Designing a nanobody against a bacterial carboxymuconolactone decarboxylase-like protein

The chemical problem at this site is that charged side chains, a few greasy ones and stretches of loop backbone all lie close together. A binder has to cover the nonpolar parts without burying polar groups that are left with no partner. The target is a bacterial protein containing a carboxymuconolactone decarboxylase-like domain, and the binder is a 118-residue nanobody. All structures and binding effects here are computed, and only experiments could confirm them.

Target sequence: MEKGPHYAKGREIRRQLLGERTVERMAQTVYDDPMMNKFGDYASEAVFGMLWGRPGLDLKTRALICVVSDTATHAWPELKIHLRMARNMGWTEEELSEALLHMGGYVGLPSVREGLLVARELFREMREEGEGAAP

Starting nanobody: QVQLVESGGGLVRPGGSLRLSCAASGSFSTILVMGWYRQAPGKQRELVARIFANGGIEYADSVKGRFTISRDNAKNAVYLQMNSLKPEDTAVYYCNALENSGDNDPYWGQGTQVTVSS

A model of the two together, with the target as the first chain:
């Protein structure tokens, strides 16, 4: 796929949202074949360059939208990724727990329970990474 | 718009130290992420160090233990203390930042040259 004008920007935004370790891990485990590289190149430009880079809504709010959407649609691997973005953007563990609990009124307890379990796992992993992050 | 102004580069002997500074100025909201990248001639730009909004820090493996990144939120500034410098650390060092509600681009400084040479 030909790289468009937002590709370089999207790649950098994605690195800043996820961190270098996570990007490198995904390159070795998810984006290590031609099919997934096409998807990754498209997402880098279309999602990170053209959506995350838009004015009019702050980045913390955009991260929270992704967390909510993943929980409602049961996209559990994506929820874990977007929770990391949300944490890196400054959402606290307490704030994200409250956001997931709040969804119980709108998407039901099974979705919220699974979302909270994914969050618990991610929060533990990030604490174990031990790089000075505040909960 | 955010403007990033770097300082502190220069020429130093192997084993020496330098401290890079980068301050954000202009009209902006919260700066969420700040960091340093570098690019040597003929090589791709690579991450050196980054600080996230939650205070988390990451370093490139090649600089871990030798470089220290720090941030002054009151001044919207980021610093890179580079100790035990090696010839392979020679590069242009770029500050970058991600603003919470900025425009649609990450911000980059113009770069400052670091040269480690006998």
């Amino acid at each position: 796929m030909e790289k468009g004008p937002h590709y370089a920007k999207g790649r950098e935004i994605r690195r800043q949202l996820l961190g270098e370790r996570t990007v490198e891990r995904m390159a070795q485990t998810v984006y290590d074949d031609p099919m997934m590289n096409k998807f990754g190149d498209y997402a880098s430009e279309a999602v990170f360059g053209m959506l995350w880079g838009r004015p009019g809504l702050d980045l913390k709010t955009r991260a929270l939208i992704c967390v909510v959407s993943d929980t409602a649609t049961h996209a559990w691997p994506e929820l874990k990724i977007h929770l990391r973005m949300a944490r890196n953007m400054g959402w606290t563990e307490e704030e994200l727990s409250e956001a997931l609990l709040h969804m119980g009124g709108y998407v039901g307890l099974p979705s919220v329970r699974e979302g909270l379990l994914v969050a618990r796992e991610l929060f533990r992993e990030m604490r174990e990474e031990g790089e000075g992050a505040a909960p | 718009q955010v403007q990033l102004v770097e300082s502190g580069g220069g020429l130093v002997r192997p084993g020496g130290s330098l401290r890079l500074s980068c301050a954000a100025s202009g009209s902006f909201s919260t700066i969420l992420v700040m960091g340093w990248y570098r690019q040597a001639p003929g090589k791709q730009r690579e991450l050196v160090a980054r600080i996230f909004a939650n205070g988390g820090i990451e370093y490139a493996d090649s600089v871990k233990g030798r470089f220290t990144i720090s941030r002054d939120n009151a001044k919207n500034a980021v610093y890179l203390q580079m100790n035990s410098l090696k010839p392979e650390d020679t590069a242009v060092y770029y500050c970058n930042a991600l603003e919470n509600s900025g425009d649609n681009d990450p911000y980059w400084g113009q770069g400052t040259q670091v040269t480690v040479s006998s």

Residues are numbered sequentially along each chain, not by an antibody scheme. Mutations are always in the binder, and each design is built on and compared with the baseline, the best design up to that point.

1. L32P with P106F gives a better predicted binder. In CDR3, Pro106 lay against the target's Lys9, Glu12 and Ile13, whereas Phe106 covers Glu12, Ile13 and Gln16. A broad ring plausibly suits this helix face, where an isoleucine sits among the carbon stems of polar side chains. In CDR1, Pro32 keeps the leucine's contact with target Met89 but gives up Leu59 and Lys60. The binder's Tyr37 gains a hydrogen bond to target Gln16 and its Arg50 a salt bridge to Glu12, while Ala53 loses a backbone bond to Asn88. The gain cannot be assigned to either mutation alone, and both enter the baseline.

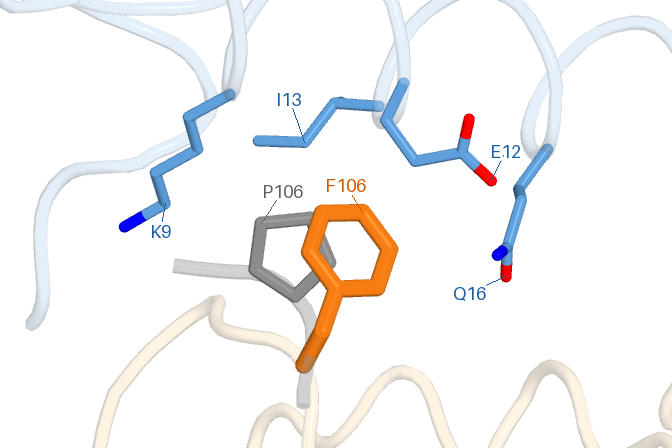
P106F beside target Lys9, Glu12, Ile13 and Gln16, with the old side chain gray, the new one orange and target residues blue. Here and below, any dashes link polar atoms that lie close in one sampled model; a bond that most other predictions lack is treated as absent in the text.

2. F52S and I57S, both in CDR2, are expected to hurt badly. Phe52 rested against target Asn88, while Ile57 had no consistent contact. The model cannot place the mutant reliably, so there are no new contacts to read. Swapping two hydrophobic side chains for small polar ones may remove both interface surface and support for the loop.

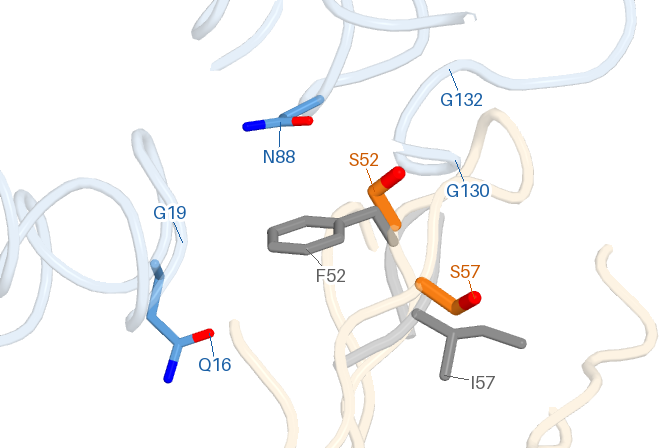
F52S and I57S with target Gln16, Gly19, Asn88, Gly130 and Gly132.

3. With P32L and F52L, the nanobody is much less likely to bind, by the model. Leu32 only grazes target Met89, and Leu52 hardly reaches Asn88. The binder's Tyr37 bond to Gln16 and Arg50 salt bridge to Glu12 disappear, despite some new contacts elsewhere. Since the starting design accommodates Leu32, I suspect the lost ring at 52, although this pair does not isolate it.

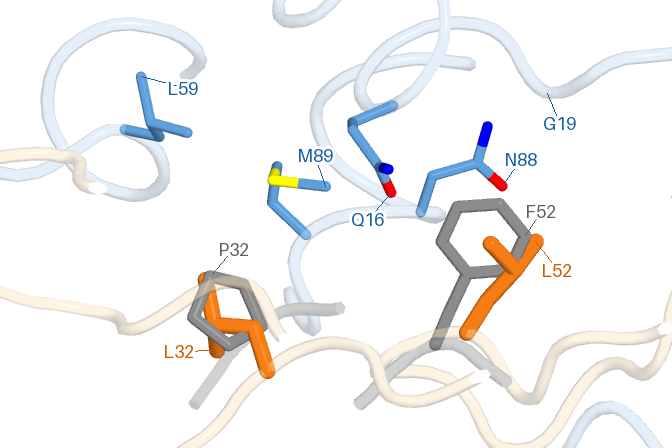
F52L and P32L with target Gln16, Gly19, Leu59, Asn88 and Met89.

4. V33I plus I57L leaves predicted binding about the same. Val33 touched target Gln16, the longer Ile33 meets Met89 instead, and Leu57 brushes Glu131. The binder's Ala53 recovers its backbone bond to target Asn88, but Tyr37 loses its bond to Gln16 and Arg50 its bridge to Glu12. These conservative swaps seem to trade one set of contacts for another, and neither is kept.

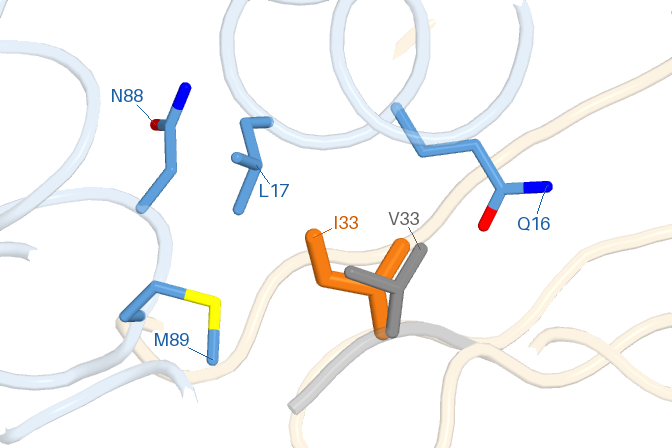
V33I with target Gln16, Leu17, Asn88 and Met89.

5. F52W together with A53V is expected to help. Phe52 contacted target Asn88; Trp52 retains that contact, adds Gly19 and hydrogen bonds to the backbone of Gln16. Tryptophan offers a wide flat face, suited to lying over a glycine, and a ring NH that phenylalanine lacks. Val53, like the alanine before it, only skims target Asn88, Met89 and Gly90. The contacts therefore point toward Trp52, without proving it responsible. Both mutations join the baseline.

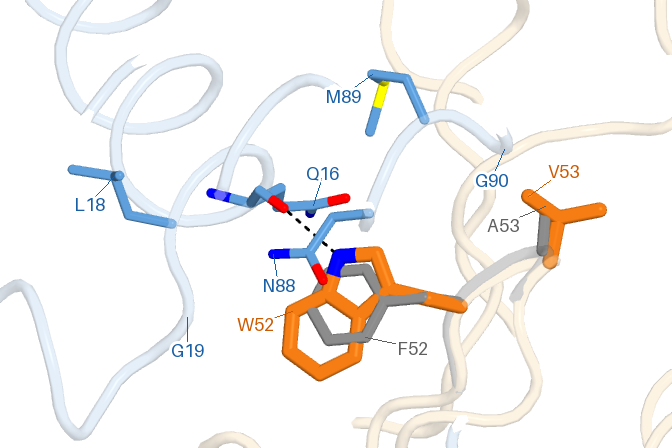
F52W and A53V with target Gln16, Leu18, Gly19, Asn88, Met89 and Gly90.

6. Combining I57L and L98S produces a far poorer predicted binder. In this baseline, Ile57 makes a backbone hydrogen bond with target Glu131, and Leu98 in CDR3 sits against Gln16 and Leu59. The mutant has no dependable modelled position. Leu57 was tolerated in design 4, so the likelier cause is serine, which is too short and polar to replace leucine's hydrophobic contact.

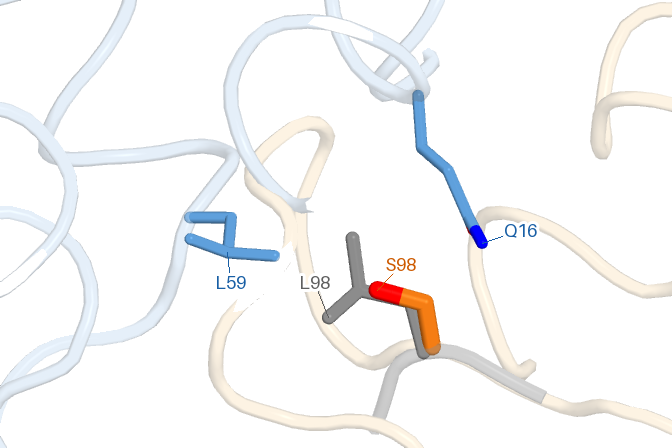
L98S, laid onto the earlier design's pose, with target Gln16 and Leu59.

7. V53G and G102L make binding less likely, by the model. Gly53 loses the valine's light contact with the target's Asn88 to Gly90 stretch. Leu102 preserves the glycine's backbone bond to target Gly56 and adds contact with Gly56, Leu57 and Asp58. The extra contact does not rescue the pair, and the contacts alone do not explain the drop. Moving a glycine out of one loop and into another could alter the shapes both prefer.

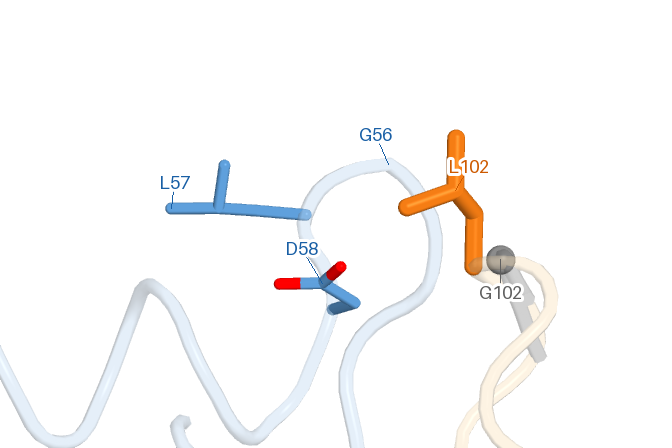
G102L with target Gly56, Leu57 and Asp58.

8. The design carrying G55K and F106G is a poorer predicted binder. Lys55 stays at the fringe of target Glu131, Gly132 and Ala133, just as the glycine did. Gly106 gives up all of the phenylalanine's contact with Glu12, Ile13 and Gln16, and the binder's Tyr37 and Asn96 both lose hydrogen bonds to Gln16. This suggests that the ring both covers the helix and steadies the polar contacts nearby.

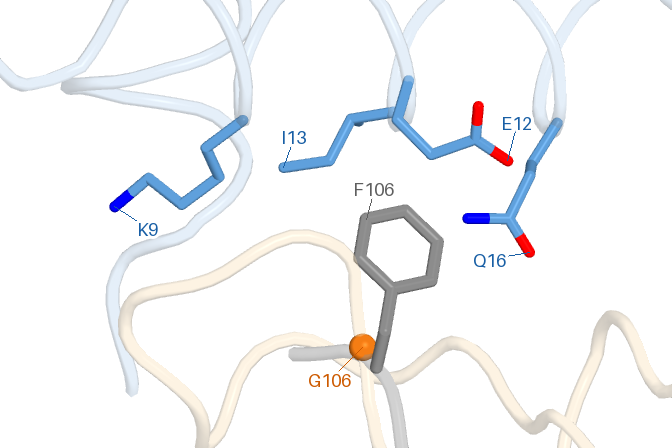
F106G with target Lys9, Glu12, Ile13 and Gln16.

9. P32M paired with G55W is expected to hurt a great deal. Met32 contacts target Met89 as proline did, and Trp55 merely brushes Ala133. The binder's Asn104 loses a backbone bond to target Lys9, but such modest changes do not account for so large a drop. CDR2 may need the backbone freedom of Gly55, which would also fit design 8, though neither design tests that separately.

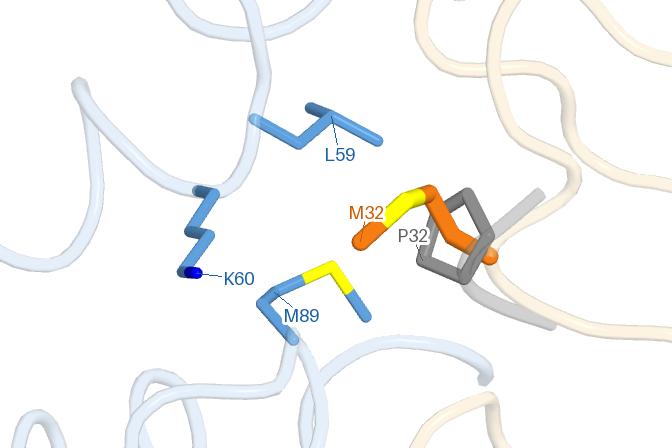
P32M with target Leu59, Lys60 and Met89.

10. L98D and N104S leave the nanobody far less likely to bind, by the model. Leu98 contacted target Gln16 and Leu59. Asn104 hydrogen bonded to the backbone of target Trp52, Arg54 and Leu57, and through its own backbone to Lys9. No trustworthy arrangement emerges for the mutant. Aspartate would put a charge against a greasy surface, and serine is probably too short to span the amide's partners, so either could be responsible.

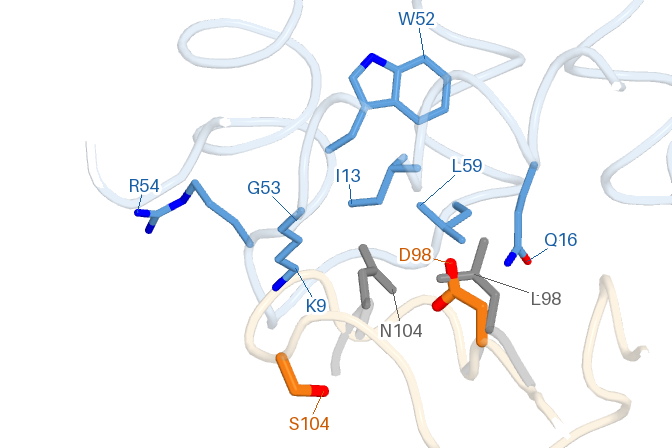
N104S and L98D, laid onto the earlier design's pose, with target Lys9, Ile13, Gln16, Trp52, Gly53, Arg54 and Leu59.

11. P32L with L98W makes a better predicted binder. Where Leu98 reached only target Gln16 and Leu59, Trp98 also reaches Ile13, Leu17 and Met89. Four of those five are hydrophobic, so the indole appears to fill a patch that leucine covered only partly. Leu32, the original residue, touches Leu59 as well as Met89 and may complement it. The binder's Val33 contact with Gln16 and Asn104 bond to Lys9 are lost, but the pair comes out ahead and becomes the baseline.

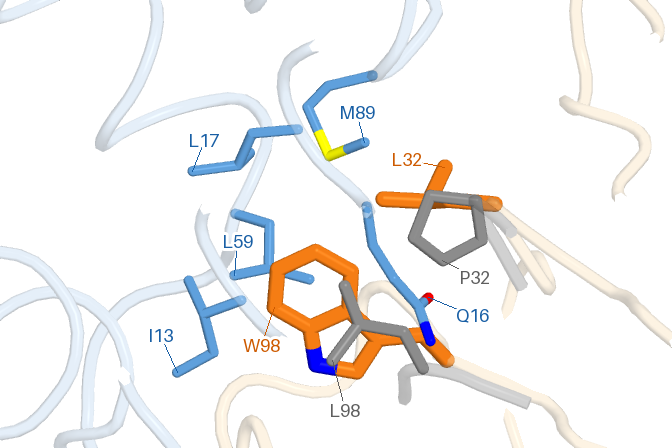
L98W and P32L with target Ile13, Gln16, Leu17, Leu59 and Met89.

12. W52N and W98L together are expected to hurt severely. They remove one indole from target Gln16, Gly19 and Asn88 and shrink the side chain covering the patch around Leu59, and the model finds no convincing placement. Leu98 served in earlier baselines, which casts more suspicion on Asn52: it can donate a hydrogen bond but has no broad ring face.

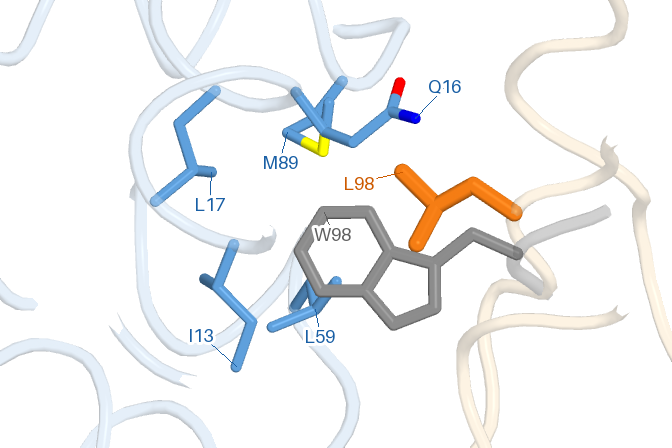
W98L with target Ile13, Gln16, Leu17, Leu59 and Met89.

13. V53I plus N96H yields a poorer predicted binder. Ile53 gets no firmer hold on target Asn88, Met89 and Gly90 than valine had. Asn96 hydrogen bonded to target Gln16, whereas His96 only grazes it. The binder's Arg50 picks up a bond to Gln16 but loses its salt bridge to Glu12, and Asn104 trades its bond to Leu57 for one to Lys9. The bulkier histidine may be disturbing a closely fitted polar network.

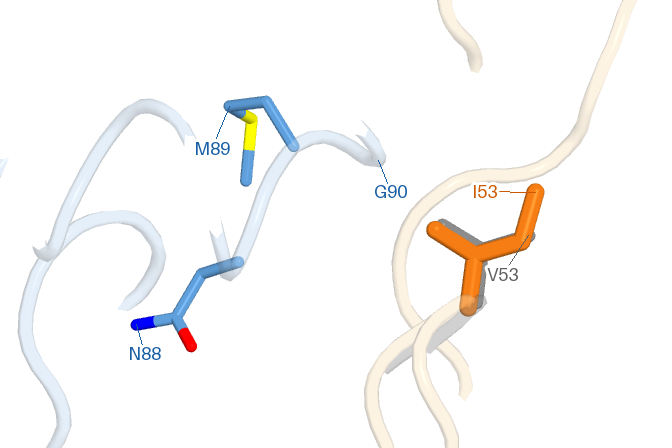
V53I with target Asn88, Met89 and Gly90.

14. With L32W and N104Y, predicted binding is far poorer. Leu32 lay against target Leu59 and Met89, and Asn104 bonded to three backbone positions around the neighbouring target loop. The mutant's position is too uncertain to interpret. Tyrosine is unlikely to reproduce the compact amide's bonding geometry, and another tryptophan might crowd the patch that binder Trp98 already occupies.

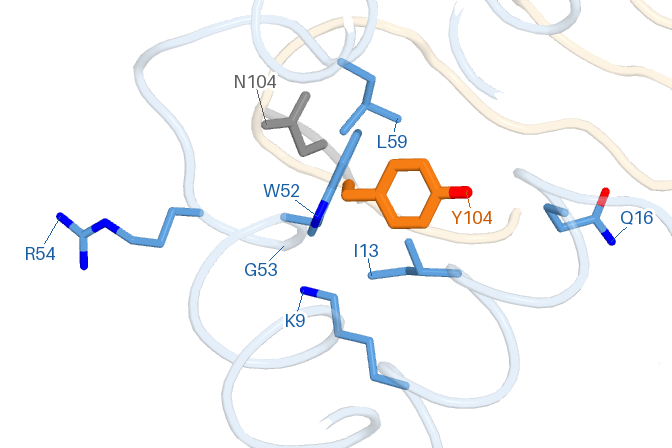
N104Y with target Lys9, Ile13, Gln16, Trp52, Gly53, Arg54 and Leu59.

15. N54E and E99G make binding much less likely, by the model. Asn54 hydrogen bonded to the backbone of target Arg87, touched Ala133 and paired backbone to backbone with Ala134. Glu99 made only glancing contact with Leu59. The mutant cannot be placed with confidence. Glutamate's side chain cannot donate a hydrogen bond as asparagine's does, and glycine at 99 may loosen CDR3.

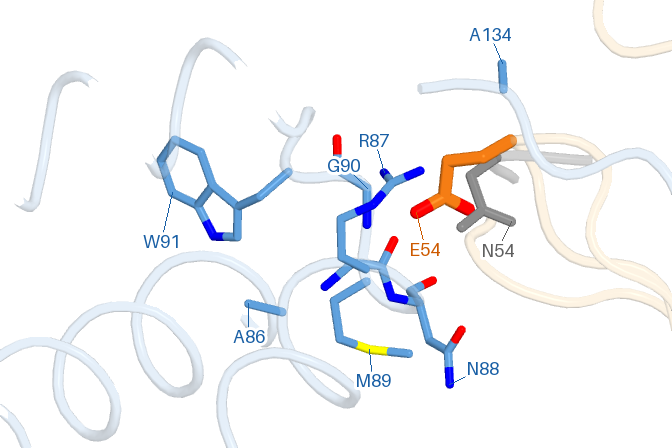
N54E, laid onto the earlier design's pose, with target Ala86, Arg87, Asn88, Met89, Gly90, Trp91 and Ala134.

16. N54G combined with N100L is expected to hurt greatly. Besides losing Asn54's side-chain bond to target Arg87, the binder loses Asn100, which lay against Asp58 and Lys60 and bonded to the backbone of Leu59 and Lys60. Again the model offers no reliable complex. Neither replacement has a side chain that can hydrogen bond, which plausibly explains the result without showing which loss matters more.

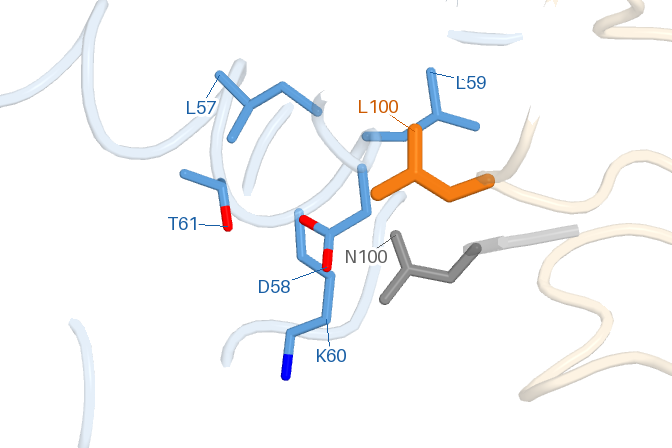
N100L, laid onto the earlier design's pose, with target Leu57, Asp58, Leu59, Lys60 and Thr61.

The best design overall is design 11, a far better predicted binder than the start, with a confidently modelled interface. It carries F52W, A53V, L98W and P106F, with position 32 back at leucine.

Final nanobody: QVQLVESGGGLVRPGGSLRLSCAASGSFSTILVMGWYRQAPGKQRELVARIWVNGGIEYADSVKGRFTISRDNAKNAVYLQMNSLKPEDTAVYYCNAWENSGDNDFYWGQGTQVTVSS

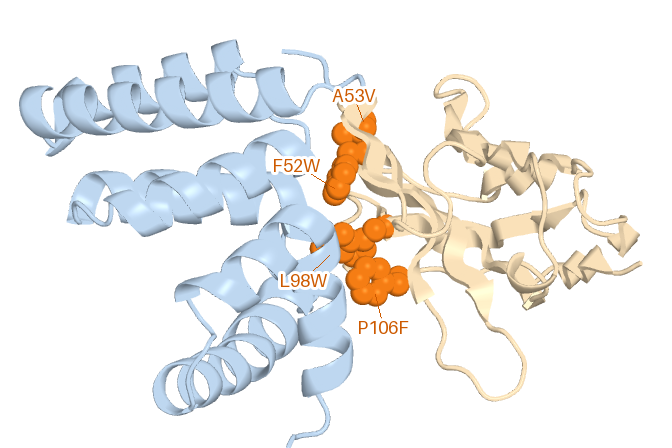
The whole final complex, with the target pale blue, the binder pale orange and side chains that differ from the start as orange spheres.

The predictions favor three aromatic side chains on the binder: Trp98 on the patch formed by target Ile13, Leu17, Leu59 and Met89, with Leu32 alongside; Trp52 over target Gly19 and Asn88, bonding to the Gln16 backbone; and Phe106 on the helix face at Glu12, Ile13 and Gln16. Where the target offers backbone, they favor keeping the binder's compact amides, Asn54, Asn100 and Asn104. The binder's Tyr37 and Asn96 hydrogen bond to target Gln16, while Arg50 pairs with target Glu12 and Glu20, and Asp105 with Lys9.

Because mutations came in pairs, the preference at any one position is an inference. On that basis, the predictions argue against shrinking the aromatics, putting a small polar or charged residue at 98, replacing the asparagines, or adding bulk at binder Gly55 and Gly102. Larger side chains look most useful where the target has uncovered nonpolar surface to receive them.